This site asks a binder to cover exposed nonpolar side chains while also accommodating the charged groups beside them. The target, a DUF5666 domain-containing protein from Bacteroidota, presents a largely hydrophobic N-terminal helix, a loop rich in phenylalanine and alanine, and strands in which valines lie among lysines.

Target sequence: MKKYLILLVVALFFTAAKAFDKGEWTGFISDDKCGAKGNNKGHAACAKDCVKKGAKIVFVSGGKVYAIKDTKKAENFVGEEVTVSGSITDGVLEITKLVKKSE

Starting sequence of the 91-residue minibinder: PSLDTIIKILLIILRLIVAKIEIEIAKMEVKNYVKNFDDNKYYEYYSDEKGKILKLTKKELEKEIEREAVEELEKENAKATKILIILILLQ

Structure prediction before any mutation:
């Protein structure tokens, strides 16, 4: 009986794959030099230039600036408004999915 | 076949049912993520799997995210099934 109980626990084990159950935000991919002002298309050229010169890529939403844990998804969208799925921990955004509406 | 063998087969079947439930939950989560998106607009989506930006309608975006999530879950659940089988064989 006890050996089957251990096997039952393993059989019922749910995988720890990441999902969309954390959070969703809409905001701008910008640079850390513009800060909260990087919240519109008018700063897109400045944001792109600053990032090219070594500024850090950040996410600006609701008047707050969030650092991004892994910028791989965000780097092609600097200056753009995006909808992100992921989590924010201690002001750091971890992006799971990133979508931009095309014009 | 012995009772022991039948129980082990049923545990494998249970493992596969759990995997299916996780996949169906992921499909619902994807639908919920795109539910407010406009059917008449295109979306640019960075696909981790393809390593590039795709320009997709709402329907195409939902299918792409779903496909990626399902593929990841299938890989993870295949690992879990292998672990169960190894534990069964070690008995």

All structures and binding outcomes here are computed from models of the complex, and none is measured. Each candidate is made from, and compared with, the best design so far, called the parent sequence. Swaps are always in the binder.

## Candidate 1: Leu14 to Val

The Leu14 to Val variant is predicted to bind about as tightly as the parent sequence. Both side chains reach target Leu12 from the binder's first helix, so the shorter one seems sufficient. The swap is not retained.

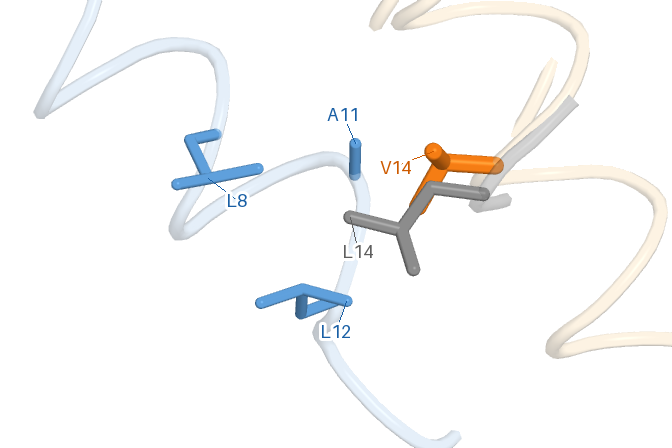
Leu14 to Val near target Leu8, Ala11 and Leu12, with the old side chain gray, the new one orange and target residues blue. In every panel, a dashed line is a polar contact in that particular model; the text counts only contacts that most of the models share.

## Candidate 2: Tyr42 to Pro

With Tyr42 to Pro, modelled binding is essentially unchanged. This loop residue loses its backbone hydrogen bond to target Ser102, and binder Asp4 no longer rests against target Tyr4. Neither contact appears essential, and the parent sequence stays.

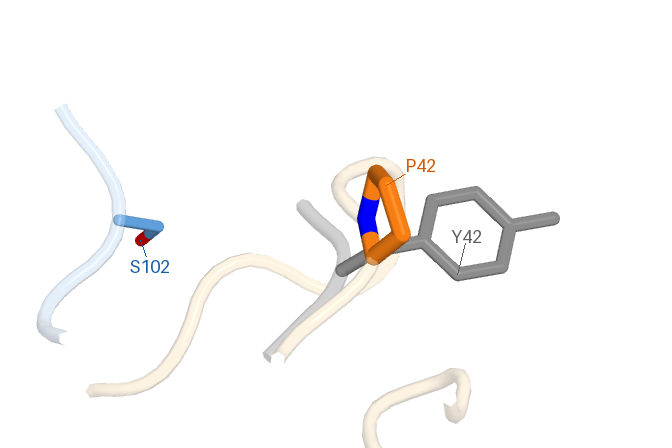
Tyr42 to Pro beside target Ser102.

## Candidate 3: Val30 to Ile

Binding computed for the Val30 to Ile variant is stronger than for the parent sequence. Either residue meets target Phe20 from the first helix, and the extra carbon of isoleucine may cover the ring more fully. Binder Tyr45 also gains contact with target Val99. Ile30 is carried forward.

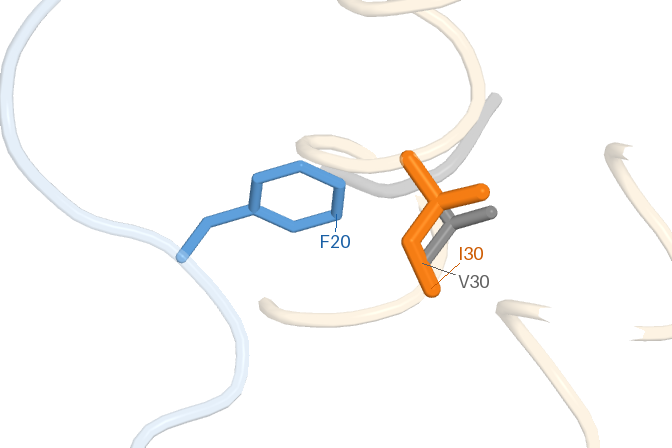
Val30 to Ile beside target Phe20.

## Candidate 4: Tyr43 to Trp

The Tyr43 to Trp variant is predicted to bind less tightly than the parent sequence. Tyrosine, in the binder's first strand, lies against target Val99 and Lys101. The larger indole may not fit there, but the variant cannot be placed reliably on the target, so its contacts are unknown. Tyr43 stays.

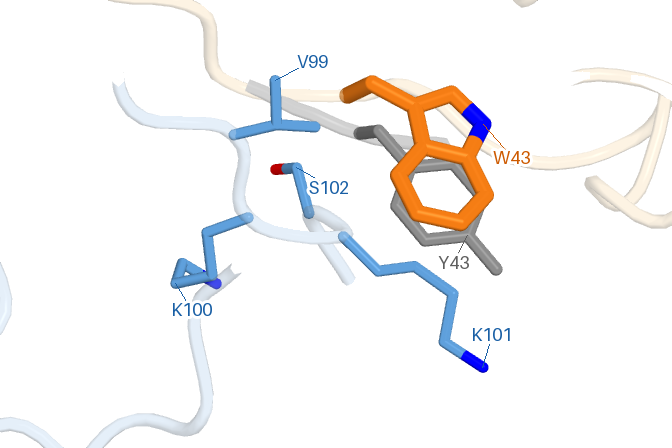
Tyr43 to Trp near target Val99, Lys100, Lys101 and Ser102.

## Candidate 5: Leu61 to Arg

With Leu61 to Arg, the binder is expected to bind far less tightly. Leucine reaches from the second helix to target Val99, whereas the arginine variant yields no trustworthy bound arrangement. A plausible cause is the cost of burying a charge against a nonpolar surface. The swap is discarded.

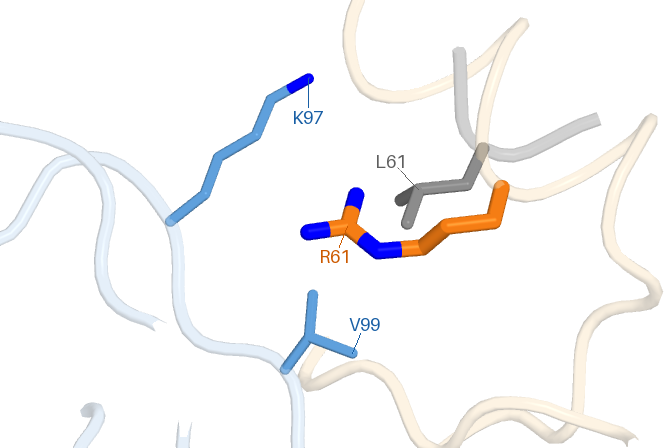
Leu61 to Arg near target Lys97 and Val99.

## Candidate 6: Glu22 to Asn

For Glu22 to Asn, computed binding is weaker than that of the parent sequence. The shorter side chain still touches target Phe14 from the first helix, but loses glutamate's hydrogen bonds to the backbone and side chain of target Thr15. Binder Phe37 and Tyr45 also lose contact with target Thr83 and Val99, respectively, so the cost may not be purely local. Glu22 is kept.

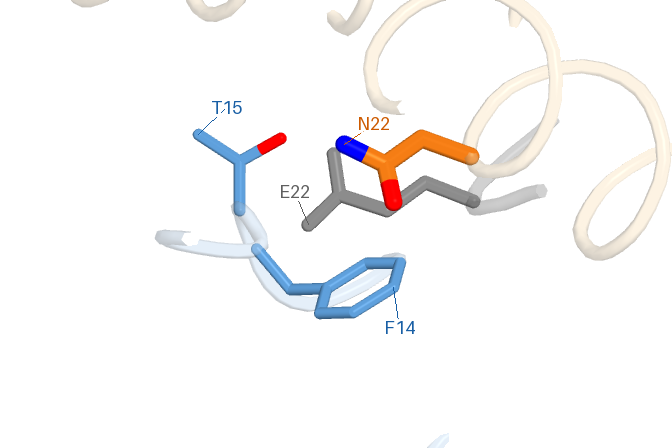
Glu22 to Asn beside target Phe14 and Thr15.

## Candidate 7: Ile7 to Leu and Tyr33 to Phe

The variant combining Ile7 to Leu and Tyr33 to Phe is predicted to bind far more tightly than the parent sequence. Both positions lie in the first helix, and residue 7 touches target Tyr4 either way. Phe33 gives up a hydrogen bond to the backbone of target Thr83, keeps contact with target Phe20, Glu24, Thr83, Ser85 and Val99, and adds target Val84.

Removing the hydroxyl may let the ring settle more closely, although neither swap is tested alone. The gain comes despite binder Asp4 losing its salt bridge to target Lys3 and binder Tyr45 leaving target Val99. Both swaps are carried forward.

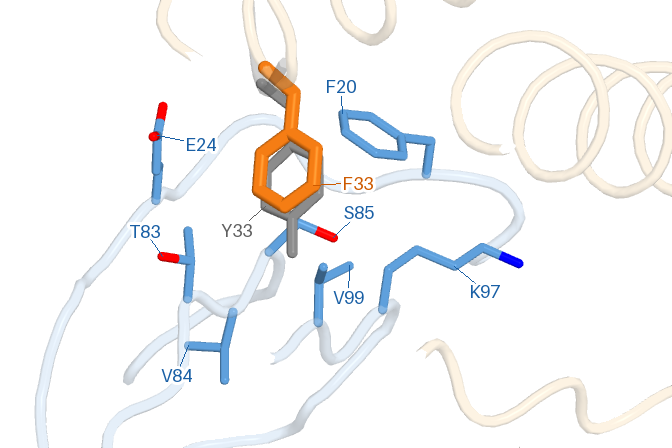
Tyr33 to Phe among target Phe20, Glu24, Thr83, Val84, Ser85, Lys97 and Val99.

## Candidate 8: Tyr43 to Leu and Asp48 to Tyr

With Tyr43 to Leu and Asp48 to Tyr, modelled binding weakens. Leu43 preserves the contacts with target Val99 and Lys101. At loop position 48, a salt bridge to target Lys73 gives way to a hydrogen bond with target Asp70 and packing against target Lys72 and Lys73. Binder Phe37 gains target Val99, while binder Lys41 leaves target Lys101. Losing either the charge pair or the ring at 43 could be responsible, and neither swap is kept.

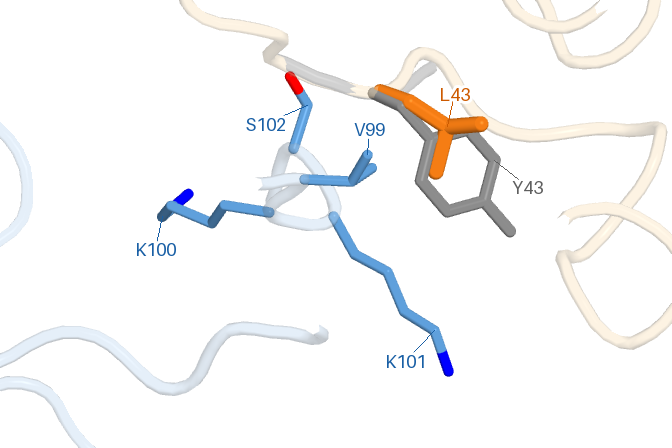
Tyr43 to Leu near target Val99, Lys100, Lys101 and Ser102.

## Candidate 9: Tyr42 to Arg and Tyr45 to Gln

Binding computed for Tyr42 to Arg with Tyr45 to Gln is weaker than for the parent sequence. Arg42 retains the backbone bond to target Ser102. In the first strand, Tyr45 lies along target Lys97 and hydrogen-bonds to it, whereas glutamine only grazes target Lys97 and Leu98. That loss is a likely cause, though it is not isolated. Binder Tyr46 also leaves target Lys73, while binder Asp48 gains a salt bridge to target Lys72. Both swaps are dropped.

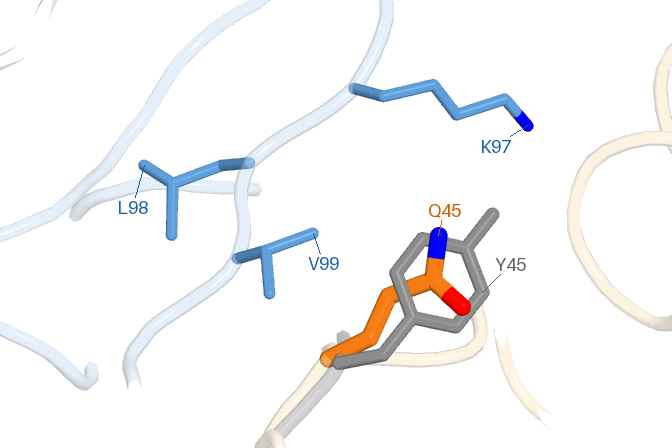
Tyr45 to Gln near target Lys97, Leu98 and Val99.

## Candidate 10: Ala69 to Val

The Ala69 to Val variant is predicted to bind more tightly than the parent sequence. From the second helix, alanine reaches only target Ala19, while valine also meets target Phe20. The branched side chain probably fills space beside the ring and shields more of it from water. Val69 is carried forward.

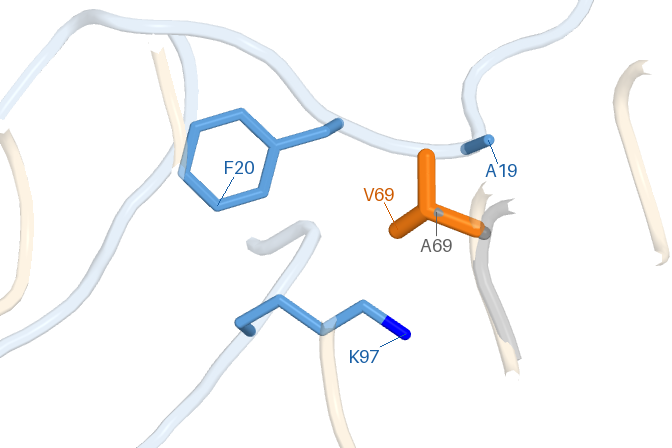
Ala69 to Val near target Ala19, Phe20 and Lys97.

## Candidate 11: Tyr42 to Met and Leu87 to Tyr

With Tyr42 to Met and Leu87 to Tyr, the binder is expected to bind about as tightly as before. Met42 keeps the backbone bond to target Ser102, and residue 87, late in the second helix, shifts from target Val10 to target Leu7. Binder Leu84 loses target Val10 and Ala11, perhaps offset by new first-helix contacts with target Phe14 and the backbone of target Thr15. The parent sequence is unchanged.

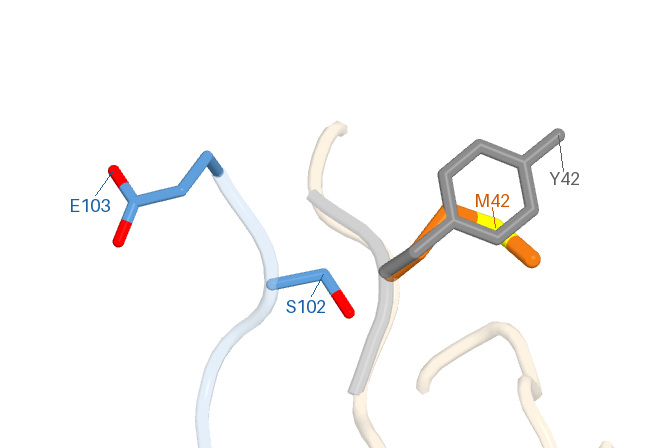
Tyr42 to Met beside target Ser102 and Glu103.

## Candidate 12: Leu87 to Ile

For Leu87 to Ile, computed binding roughly matches the parent sequence. The side chain trades target Val10 for target Leu7, apparently an even exchange of nonpolar partners on the same helix. Leu87 stays.

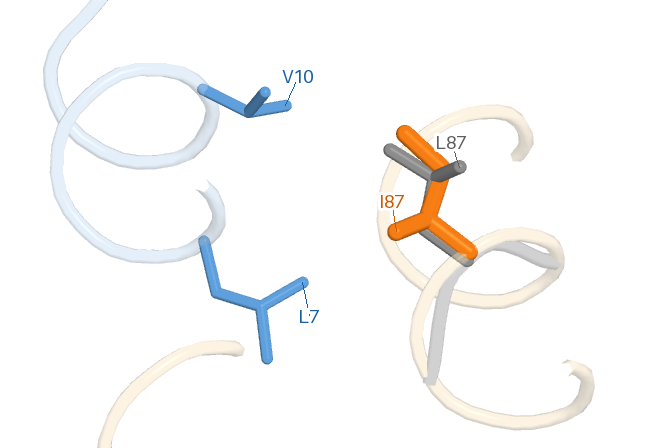
Leu87 to Ile near target Leu7 and Val10.

## Candidate 13: Glu29 to Gln and Ile53 to Arg

The variant carrying Glu29 to Gln and Ile53 to Arg is predicted to bind less tightly than the parent sequence. In the first helix, Gln29 keeps target Phe20 but loses target Lys22. In the second strand, Ile53 rests against target Asn76 and Phe77. Arginine still touches that ring, hydrogen-bonds to the backbone of target Asn76 and pairs with target Glu80, but brings positive charge near target Lys100.

Binder Glu44 meanwhile loses its packing and salt bridge with target Lys100 and sits near the like-charged target Glu80. Disturbed charge pairing may outweigh the new bonds, though the effects of the swaps cannot be separated. Neither is retained.

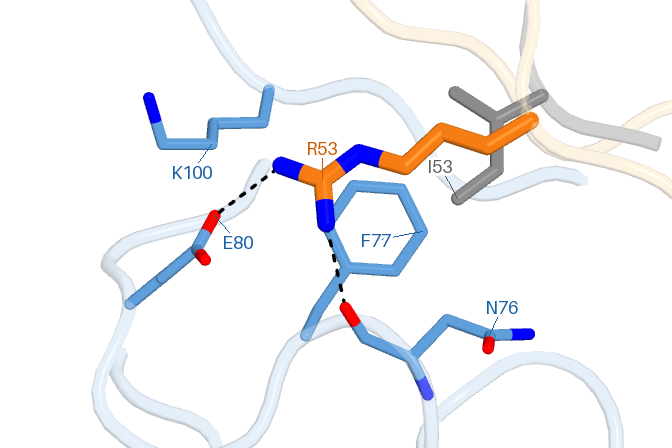
Ile53 to Arg among target Asn76, Phe77, Glu80 and Lys100.

## Candidate 14: Gln91 to Asp

With Gln91 to Asp, modelled binding stays about the same. The binder's last residue remains against target Lys3 and adds a salt bridge to it, but loses target Leu7. Binder Glu22 gains a hydrogen bond to the backbone of target Thr15. A charge pair at a chain end may be too exposed to add much, and Gln91 is kept.

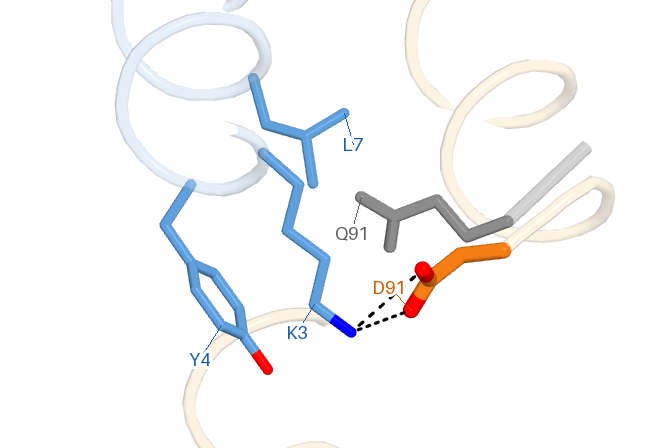
Gln91 to Asp near target Lys3, Tyr4 and Leu7.

## Candidate 15: Glu29 to Arg and Ile30 to Val

Binding computed for Glu29 to Arg with Ile30 to Val is weaker than for the parent sequence. Both positions still touch target Phe20, but Arg29 places a positive charge beside target Lys22, and Val30 reverses the swap favored in candidate 3. Repulsion and reduced coverage of the ring may both contribute. The pair is discarded.

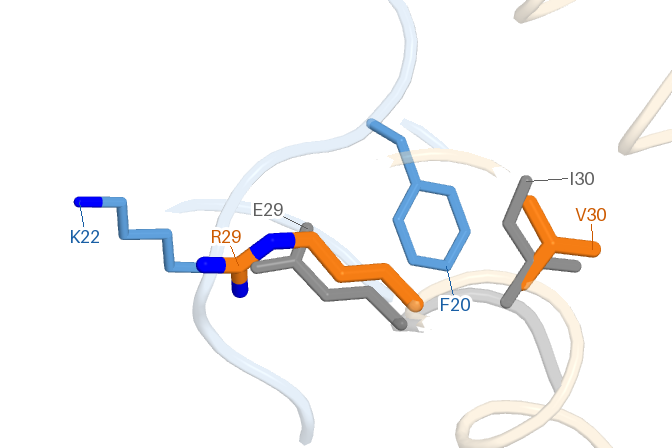
Glu29 to Arg and Ile30 to Val beside target Phe20 and Lys22.

## Candidate 16: Leu14 to Val

The Leu14 to Val variant of the current parent sequence is predicted to bind about as tightly as that parent. Valine again maintains contact with target Leu12. Binder Glu76 and Ile88 lose target Ala17 and Leu7, respectively, at no evident cost. Leu14 remains.

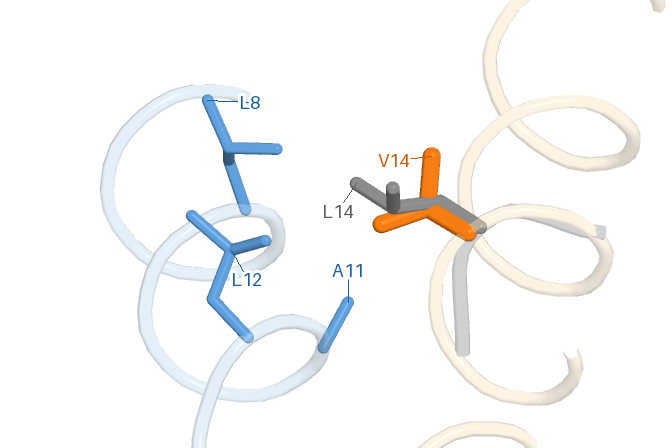
Leu14 to Val near target Leu8, Ala11 and Leu12.

## Candidate 17: Val18 to Leu and Glu22 to Tyr

With Val18 to Leu and Glu22 to Tyr, expected binding is little changed. Both new first-helix side chains lie against target Phe14. Binder residues 14 and 18 lose target Leu12, and target Thr15 loses its hydrogen bond with binder residue 22 and its contact with binder Asn77. Greater bulk against target Phe14 may compensate in a way that asparagine could not in candidate 6. Neither swap is adopted.

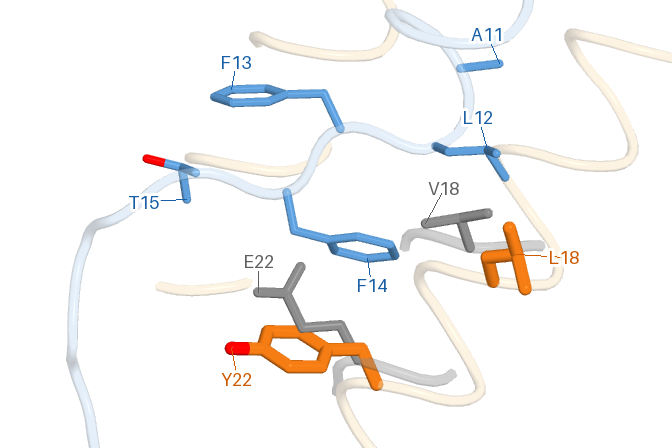
Val18 to Leu and Glu22 to Tyr along target Ala11 through Thr15.

## Candidate 18: Asp48 to Gln

For Asp48 to Gln, computed binding is weaker than that of the parent sequence. The neutral amide loses the salt bridge to target Lys73 and only brushes target Lys72, suggesting, in line with candidate 8, that this loop benefits from negative charge. Distant shifts may also matter: binder Ile30 and Phe33 leave target Phe20 as binder Ile25 meets it, and binder Glu29 moves from target Lys22 toward the like-charged target Asp21. Asp48 stays.

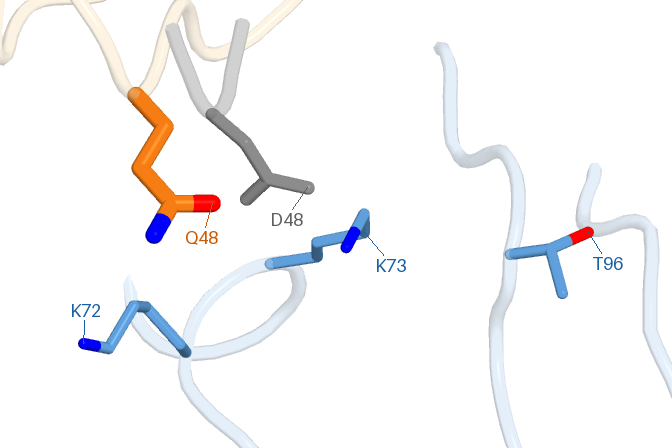
Asp48 to Gln near target Lys72, Lys73 and Thr96.

## The resulting design

The best design overall is candidate 10, which carries Ile7 to Leu, Val30 to Ile, Tyr33 to Phe and Ala69 to Val. It is predicted to bind far more tightly than the starting sequence, and its interface is modelled with confidence.

Final sequence: PSLDTILKILLIILRLIVAKIEIEIAKMEIKNFVKNFDDNKYYEYYSDEKGKILKLTKKELEKEIEREVVEELEKENAKATKILIILILLQ

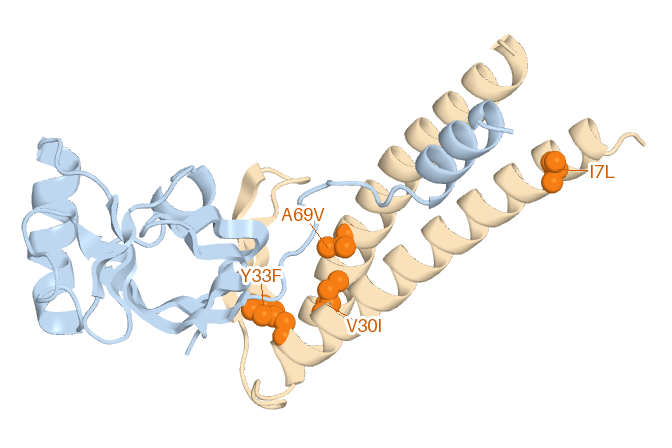
The whole final complex, with the target pale blue, the binder pale orange and side chains that differ from the start as orange spheres.

## What the target asks of a binder

The predictions favor close nonpolar coverage of target Phe20 and Val99. On the binder, this means isoleucine at 30, valine at 69 and leucine at 61, along with phenylalanine at 33, whose benefit is seen only together with leucine at 7. They also favor keeping tyrosines at 43 and 45 against target Lys101 and Lys97, although the evidence at 45 comes from a paired swap.

Around this core, the models prefer acidic residues facing the target's lysines, most directly binder Asp48 opposite target Lys73 and, less certainly, binder Glu29 and Glu44 near target Lys22 and Lys100. Binder position 22 is served by glutamate bonding to target Thr15, or comparably by tyrosine accompanied by leucine at 18. Binder positions 14, 42, 87 and 91 tolerate some variation without predicted gain.

The predictions argue most strongly against arginine at 61. They also disfavor tryptophan at 43, asparagine at 22 and loss of the charge at 48, and paired swaps suggest avoiding positive side chains at 29 and 53, next to the target's lysines.